Engineer: The target is nitrogen regulatory protein P-II: MIQKVEAIIRTEKLDIVINNLNEINCNGITVVDVKGHGNQMGLTEKYRGNTYKIDLIPKIKLEIITEDTKVDEIIQVIRDSAYTGAIGDGKIFISEVEEVIRIRTGEKGIDAI

The starting antibody Fv is: VH: QVQLQESGPGLVKPSETLSLTCTVSGFSLSNNWGHWVRQAPGKGLEWLGVITSVGKTHYNTPFTSRLTISVDTSKNQFSLKLSSVTAADTAVYYCARSFPLFIDHWGQGTLVTVSS VL: EIVLTQSPDFQSVTPKEKVTITCRASQSVESALHWYQQKPDQSPKLLIKHVSVLVSGIPSRFSGSGSGTDFTLTINSLEAEDAATYYCQQRLQRPWTFGQGTKLEIK

The two are predicted to dock like this:
Amino acid sequence: MIQKVEAIIRTEKLDIVINNLNEINCNGITVVDVKGHGNQMGLTEKYRGNTYKIDLIPKIKLEIITEDTKVDEIIQVIRDSAYTGAIGDGKIFISEVEEVIRIRTGEKGIDAI
Amino acid sequence: QVQLQESGPGLVKPSETLSLTCTVSGFSLSNNWGHWVRQAPGKGLEWLGVITSVGKTHYNTPFTSRLTISVDTSKNQFSLKLSSVTAADTAVYYCARSFPLFIDHWGQGTLVTVSS
Amino acid sequence: EIVLTQSPDFQSVTPKEKVTITCRASQSVESALHWYQQKPDQSPKLLIKHVSVLVSGIPSRFSGSGSGTDFTLTINSLEAEDAATYYCQQRLQRPWTFGQGTKLEIK
């Protein structure tokens, strides 16, 4: 069974997460610059007017396609590497992938990873 | 339950090769990292090296020329060979597991004495 | 290589006292600092990971704090069974190194 691991992590944790994923031959990693609407409170308030604060914080999203037998190890690597203990450490999402197709060759499934 | 057990000779002659095996149960070496750590009598812990879940090895700098760590997944074993030993290599040798970043389980340790 | 220096090397303490052990790194290890306990004639046991996260089954009298280069392990009401040698370890940069150890004896 093929699964997708997505992880939202702090930008400064990218290098250590990637290095530790490489140690388990998890090399097919897509990195996306994203911005998240976090739980951090924006404190700017306009006087008596309508006030709002857009609280988008730069984060990194990692996308990894892997077989289900590798998912637990990948999750633990990401958690241990990205951990600070503070609010905003991020989240990991796991979803099933119906099919993977290598564009160059047409290979499908695990062979296309 | 996770278990690790060191085995091998307790006495090794100088200049020969120290060879130890760690037999594991309760986890798979294909999903866990195997470590060797030693402790000279009355001294602190010294990390020797690791073999990752995919067979990559990393050795502590003083041991890069003498140390080999290997794995036999069919036997649930990983091993240590330390060549050209001297009396300074006398120590308790521990095998240990990490999943994958923290050593959380240790073997009992086995004393290896290097003596004529 | 990152050198970890613990203080003190040895301490004799009375049960129910608060005990503090320090670990200083030669360069920042961020939060990649962990603590092990080794009782006499036993193998080491992981107590605390990531500076302050207690491992499951470790009594709450143990706590850790610090960041960067300066870290502490605290035992808040020492019990006789806590007589052991305590090691810090860093895992930010290979080779992964241990401190020299701190031995606690209970009076």
């Amino acid at each position: 069974m093929i699964q997708k691991v997505e992880a939202i992590i702090r930008t400064e944790k990218l290098d250590i997460v990637i290095n530790n994923l490489n140690e388990i031959n998890c090399n097919g990693i897509t990195v996306v610059d994203v911005k998240g609407h976090g739980n951090q409170m924006g404190l700017t308030e306009k006087y008596r007017g309508n006030t709002y604060k857009i609280d988008l914080i730069p984060k990194i999203k990692l996308e990894i396609i892997t077989e289900d037998t590798k998912v637990d190890e990948i999750i633990q690597v990401i958690r241990d590497s990205a951990y600070t203990g503070a609010i905003g450490d991020g989240k990991i999402f796991i979803s099933e992938v119906e099919e993977v197709i290598r564009i160059r060759t047409g290979e499908k499934g695990i062979d296309a990873i | 339950q996770v278990q690790l057990q060191e085995s091998g000779p307790g006495l090794v002659k100088p200049s020969e090769t120290l060879s130890l095996t760690c037999t594991v149960s309760g986890f798979s070496l294909s999903n866990n990292w195997g470590h060797w750590v030693r402790q000279a009598p009355g001294k602190g812990l010294e990390w020797l090296g690791v073999i990752t879940s995919v067979g990559k090895t990393h050795y502590n700098t003083p041991f890069t020329s003498r140390l080999t760590i290997s794995v036999d997944t069919s036997k649930n074993q990983f091993s240590l060979k330390l060549s050209s030993v001297t009396a300074a290599d006398t120590a308790v040798y521990y095998c240990a597991r990490s999943f994958p970043l923290f050593i959380d389980h240790w073997g009992q340790g086995t004393l290896v004495t290097v003596s004529s | 290589e990152i050198v970890l220096t613990q203080s003190p090397d040895f301490q004799s303490v009375t049960p129910k006292e608060k005990v503090t052990i320090t670990c200083r790194a030669s360069q920042s290890v961020e939060s990649a600092l962990h603590w092990y306990q080794q009782k006499p004639d036993q193998s080491p046991k992981l107590l605390i990971k990531h500076v302050s996260v207690l491992v499951s089954g470790i009594p709450s009298r143990f706590s850790g704090s610090g960041s960067g280069t300066d870290f502490t392990l605290t035992i808040n009401s020492l019990e006789a069974e806590d007589a052991a040698t305590y090691y810090c370890q860093q895992r930010l940069q290979r080779p992964w190194t241990f401190g020299q150890g701190t031995k606690l004896e209970i009076k």

Where do they meet?

Analyst: Mainly on the target's helices, around Glu23, Ile24, Glu73, Gln76 and Asp80, and at loop residues Asn25 and Tyr83. Target residues have no prefix; the antibody's heavy and light chains take H: and L:, each numbered sequentially. Every structure and outcome here is a computer prediction based on a model's assessment of the interface, with nothing measured.

Engineer: Call the best design so far the template, and compare each mutant with it. What does H:T52I do?

Analyst: The modelled interface deteriorates sharply. H:Thr52, in CDR-H2, hydrogen bonds to the Glu23 backbone. Isoleucine has no hydroxyl to offer, a plausible cause, though the mutant cannot be placed reliably.

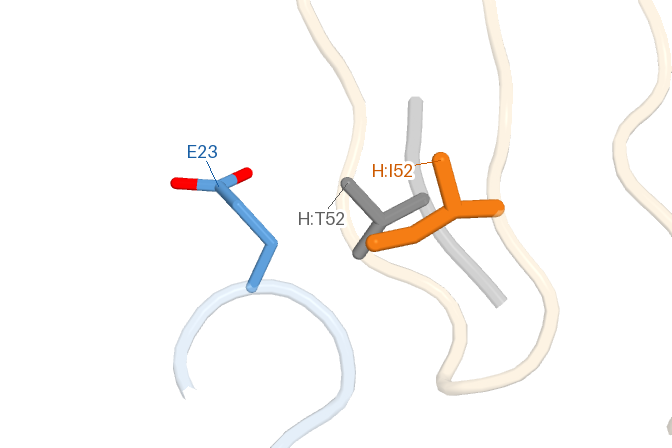
H:T52I beside Glu23, with the old side chain gray, the new one orange and target residues blue. Here and below, any dashes link polar atoms that lie close in one sampled model; the text counts only contacts that most of the models share.

Engineer: And H:F99Q, in CDR-H3?

Analyst: It makes the modelled interface worse. H:Phe99 lies against Asp72, Glu73 and Gln76. Glutamine's position is uncertain, but a flexible amide probably replaces that broad ring poorly.

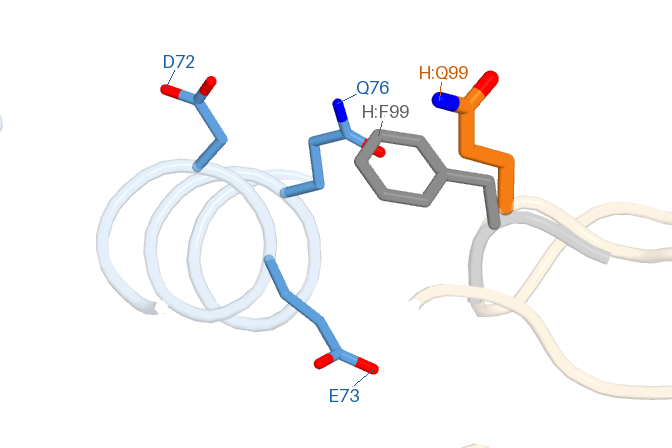
H:F99Q with Asp72, Glu73 and Gln76.

Engineer: What about H:L101N?

Analyst: Again the modelled interface deteriorates. In the same loop, H:Leu101 rests on Asp80. No dependable geometry emerges for asparagine, so lost nonpolar packing is only an inference.

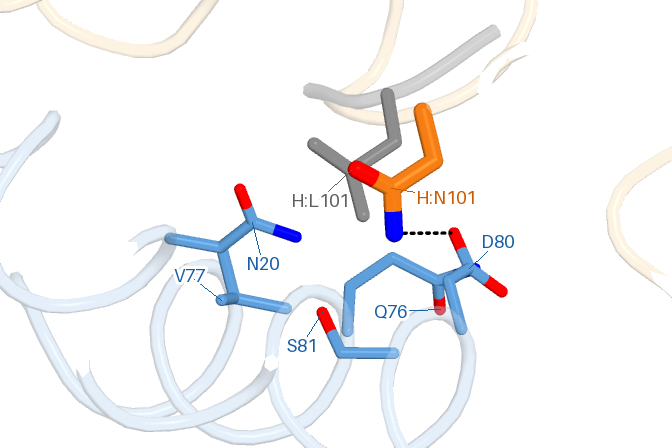
H:L101N among Asn20, Gln76, Val77, Asp80 and Ser81.

Engineer: How does L:S31V fare?

Analyst: The modelled interface improves, and this mutant becomes the template. In CDR-L1, L:Ser31 only grazes Tyr83, whereas valine packs against Tyr83 and Thr84. Its branched, nonpolar side chain seems to suit the ring and methyl group on that target loop.

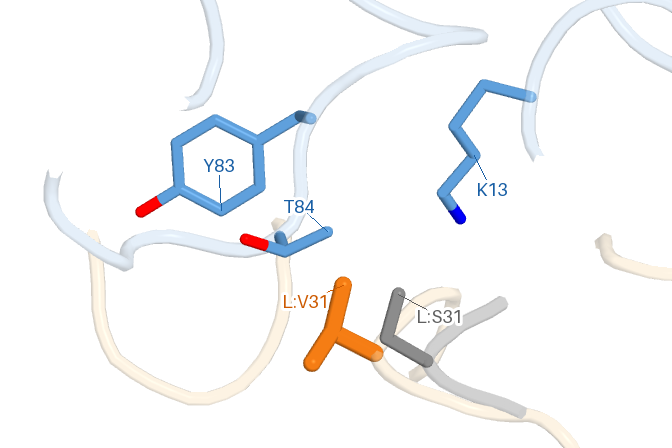
L:S31V with Lys13, Tyr83 and Thr84.

Engineer: What happens with H:T52R?

Analyst: A large deterioration of the modelled interface. Arginine can donate hydrogen bonds, but is probably too long to reproduce threonine's bond to the Glu23 backbone. Its placement is unresolved.

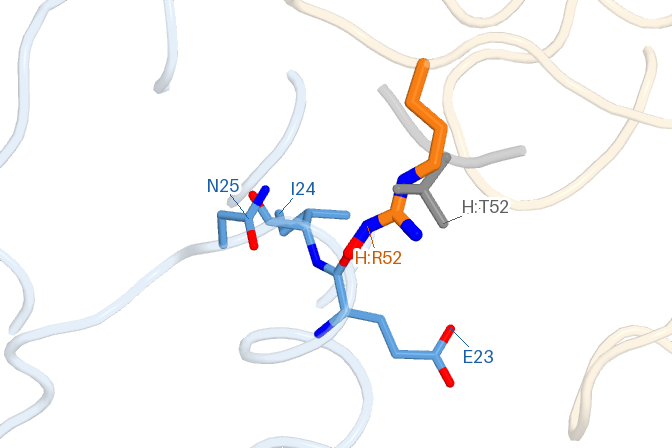
H:T52R near Glu23, Ile24 and Asn25.

Engineer: And H:S30R?

Analyst: The modelled interface is essentially unchanged, so serine stays. Either residue at this CDR-H1 position merely brushes Glu73, and the added positive charge finds no salt bridge.

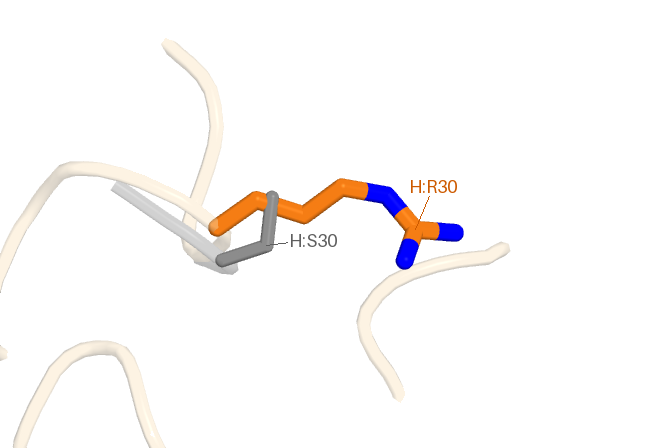
H:S30R, with no target residue near enough to draw.

Engineer: What does H:P100G do?

Analyst: It greatly improves the modelled interface and joins the template. H:Pro100 packs against Glu73, Gln76 and Val77, while glycine only skims Gln76, Val77 and Asp80. The gains are next door: H:Leu101 now packs against Asn20 and Ser81, and its backbone hydrogen bonds to Asp80, although L:His50 loses a bond to the Asp80 backbone. Removing proline's bulk and rigidity probably lets CDR-H3 settle against the helices.

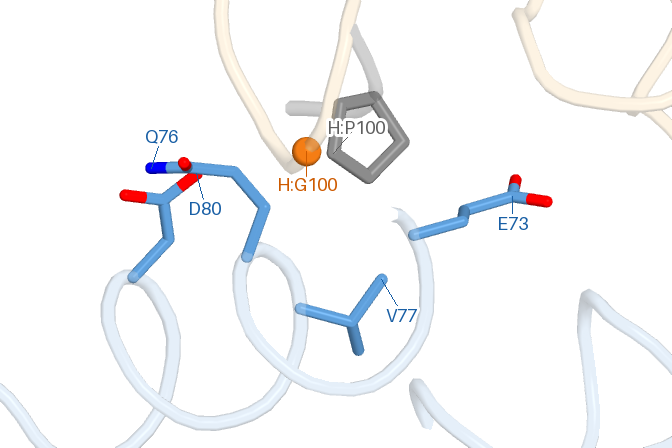
H:P100G with Glu73, Gln76, Val77 and Asp80.

Engineer: How about L:V31N?

Analyst: The modelled interface deteriorates, so valine stays. Asparagine trades packing on Tyr83 and Thr84 for a hydrogen bond to the Tyr83 backbone. L:Val53 gains contact with Tyr83, but Glu23 loses its bond from H:Thr52 and its packing with H:Lys56 and H:His58. The new contacts apparently fail to repay those losses.

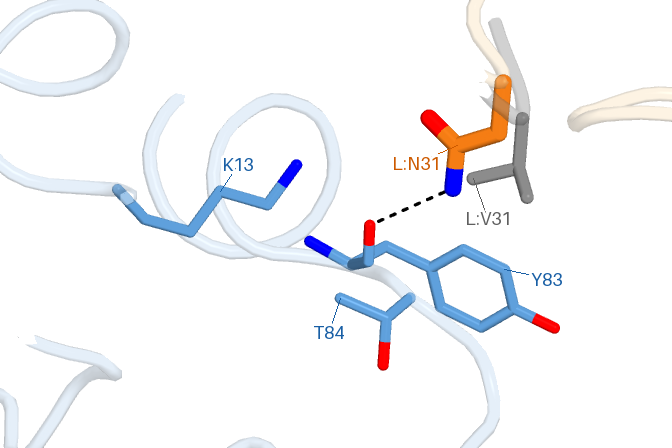
L:V31N beside Lys13, Tyr83 and Thr84.

Engineer: And H:F99L?

Analyst: Here the modelled interface deteriorates badly. Leucine keeps Glu73 and Gln76 but misses Asp72, while packing also lapses between H:His58 and Glu23 and between H:Leu101 and Ser81. Taken with the glutamine mutant, this suggests that the ring's reach and flat shape matter beyond hydrophobicity.

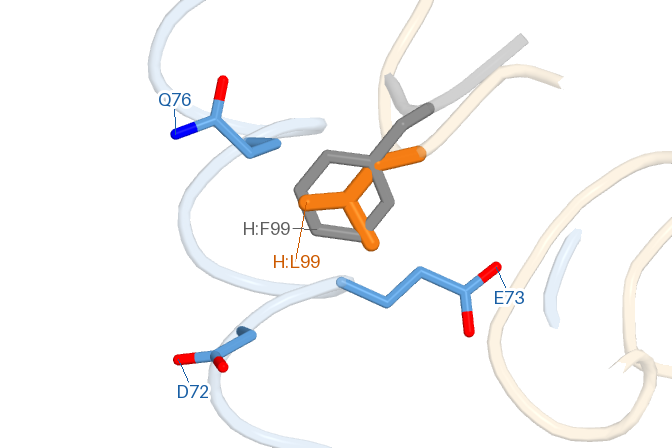
H:F99L against Asp72, Glu73 and Gln76.

Engineer: What comes of H:G100R?

Analyst: A far poorer modelled interface. Glycine lightly touches Gln76, Val77 and Asp80, and arginine has no trustworthy placement. There may be no room for it, however attractive the nearby acid looks.

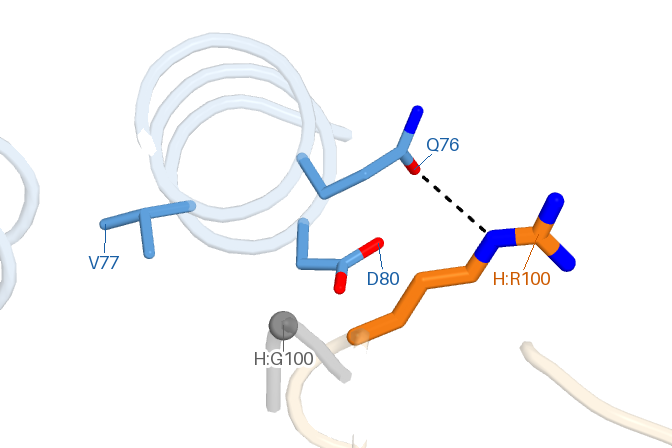
H:G100R with Gln76, Val77 and Asp80.

Engineer: And H:G100Y?

Analyst: The modelled interface deteriorates steeply too. Tyrosine packs against Gln76, but H:Leu101 gives up Asn20, Ser81 and its backbone bond to Asp80, exactly what it gains with glycine. Proline, arginine and tyrosine all fit the idea that bulk here obstructs the loop.

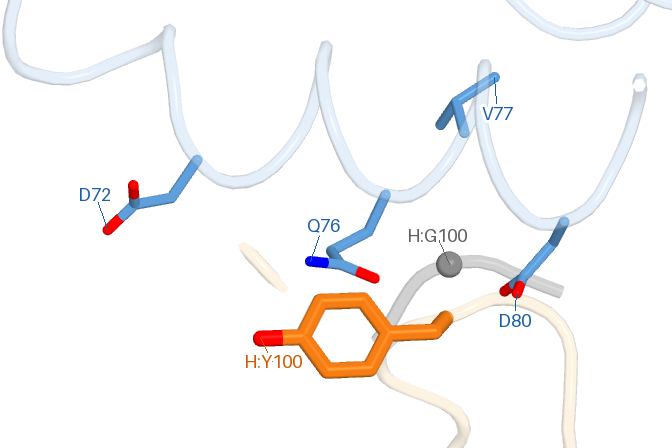
H:G100Y among Asp72, Gln76, Val77 and Asp80.

Engineer: What about H:S53A, in CDR-H2?

Analyst: That substitution severely worsens the modelled interface. H:Ser53 hydrogen bonds to Glu73, and alanine lacks the hydroxyl. The mutant's geometry is uncertain, but the carboxylate likely needs that donor.

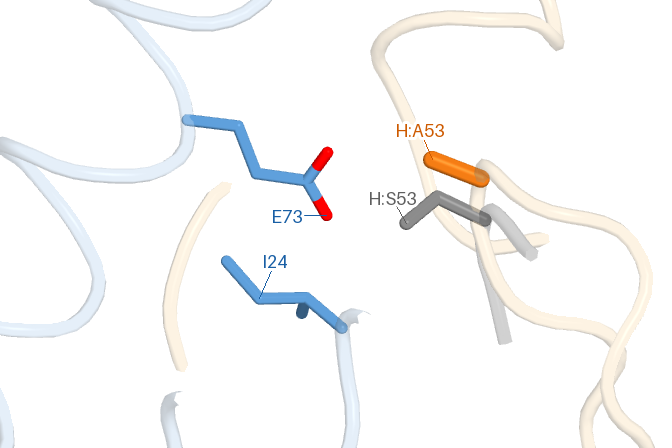
H:S53A near Ile24 and Glu73.

Engineer: How does H:W33K compare?

Analyst: The modelled interface deteriorates greatly. H:Trp33, in CDR-H1, covers Glu23 and Ile24 and hydrogen bonds to Glu73. Lysine instead forms a salt bridge with Glu23, and L:His50 regains its Asp80 backbone bond. However, H:Thr52 and H:Ser53 lose their hydrogen bonds, and H:Val54 leaves Ile24. The indole appears to support the neighbouring CDR-H2 contacts as well as its own.

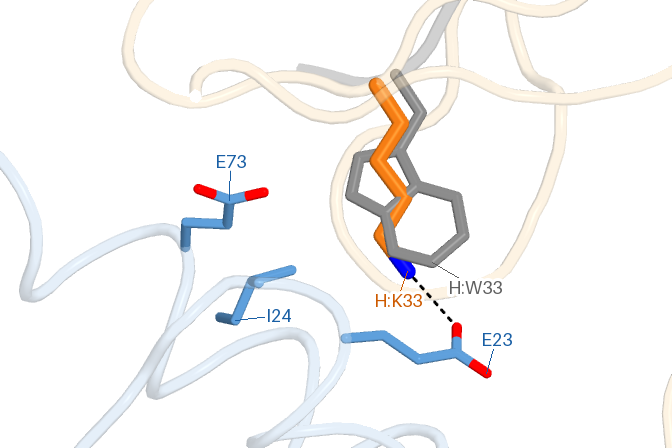
H:W33K with Glu23, Ile24 and Glu73.

Engineer: And H:N31D?

Analyst: The modelled interface holds steady, and the template keeps asparagine. H:Asn31, in CDR-H1, has only glancing contact with Thr69, Lys70 and Glu73, and aspartate with Glu73 alone, so little seems to be at stake.

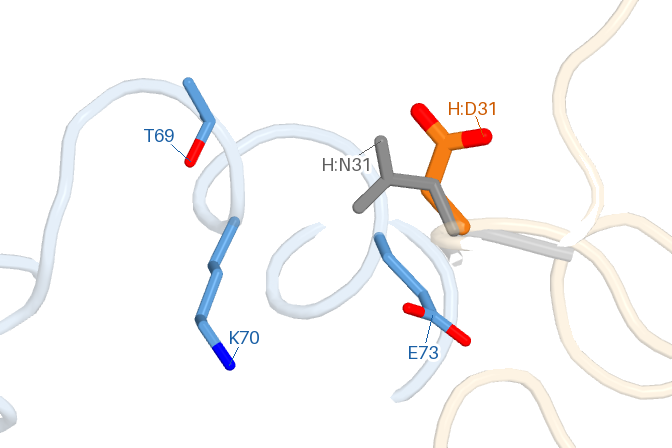
H:N31D beside Thr69, Lys70 and Glu73.

Engineer: What does H:T52S give?

Analyst: A much worse modelled interface. Serine keeps a hydroxyl, yet loses the backbone bond and scarcely reaches Glu23; L:His50 recovers its Asp80 backbone bond without compensating. Threonine's methyl group may orient the hydroxyl. Needing both a compact branch and a hydroxyl would also explain isoleucine and arginine.

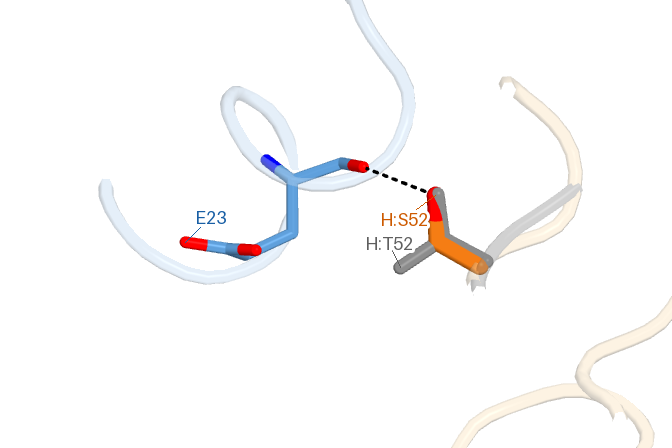
H:T52S next to Glu23.

Engineer: How about H:F102I?

Analyst: The modelled interface improves, making this the template. Both residues pack against Asp80 from CDR-H3, and H:Leu101 loses its packing on Ser81, so the contacts do not explain the gain.

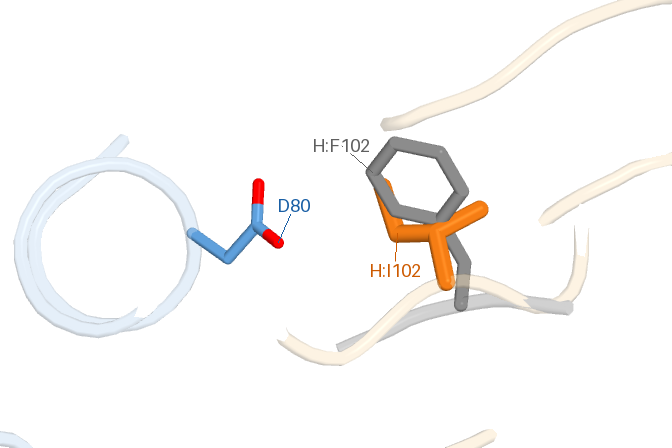
H:F102I against Asp80.

Engineer: And H:H58R?

Analyst: No appreciable change in the modelled interface, so histidine remains. Its hydrogen bond from CDR-H2 to Glu23 becomes a salt bridge with arginine. L:Arg94 already pairs with that acid, which may limit the value of more charge.

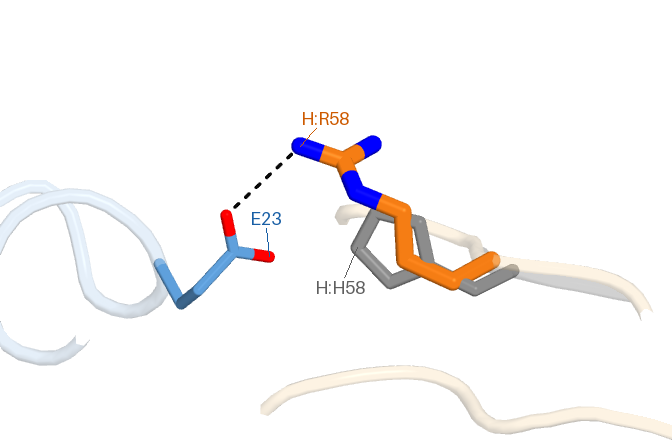
H:H58R beside Glu23.

Engineer: What happens with L:H50Y?

Analyst: The modelled interface stays about level, and the template is retained. In CDR-L2, either ring packs against Asp80 and Tyr83. Tyrosine adds a hydrogen bond to Asp80, perhaps offset by the cost of removing water from those groups.

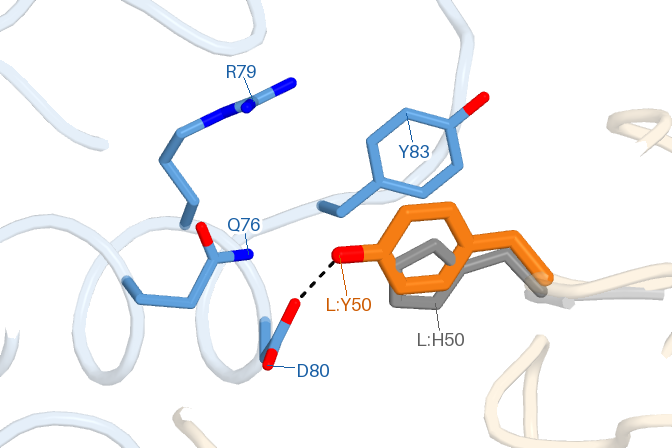
L:H50Y with Gln76, Arg79, Asp80 and Tyr83.

Engineer: Which design is best overall?

Analyst: The one carrying L:S31V, H:P100G and H:F102I. Its interface is confidently modelled and far better than the starting one. Its sequence is: VH: QVQLQESGPGLVKPSETLSLTCTVSGFSLSNNWGHWVRQAPGKGLEWLGVITSVGKTHYNTPFTSRLTISVDTSKNQFSLKLSSVTAADTAVYYCARSFGLIIDHWGQGTLVTVSS VL: EIVLTQSPDFQSVTPKEKVTITCRASQSVEVALHWYQQKPDQSPKLLIKHVSVLVSGIPSRFSGSGSGTDFTLTINSLEAEDAATYYCQQRLQRPWTFGQGTKLEIK

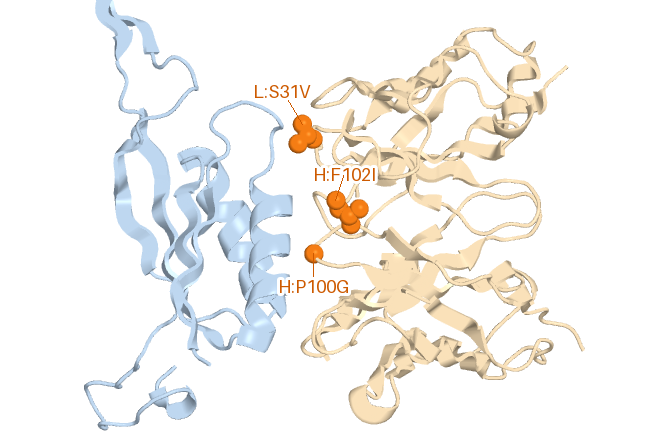
The whole final complex, with the target pale blue, the binder pale orange and side chains that differ from the start as orange spheres.

Engineer: So what does this target want from a binder?

Analyst: The predictions favor close packing and well-placed hydrogen bonds around Glu23, Glu73 and Asp80. Around the glutamates, that means an indole at H:33, threonine at H:52, a small hydroxyl donor at H:53 and an aromatic ring at H:99. Toward Asp80 they favor glycine at H:100, followed by aliphatic leucine and isoleucine, and beside Tyr83 a small nonpolar residue at L:31. Salt bridges from L:Glu30 to Lys13 and L:Arg94 to Glu23 also feature, though no mutant tests them.

H:30, H:31, H:58 and L:50 tolerate the substitutions examined without benefit. The predictions argue against bulk at H:100, polar replacements for the nonpolar packing residues, and even a conservative change at H:52. Although the site is acidic, none of the added lysines or arginines improves predicted binding, so fit appears to matter more than extra positive charge.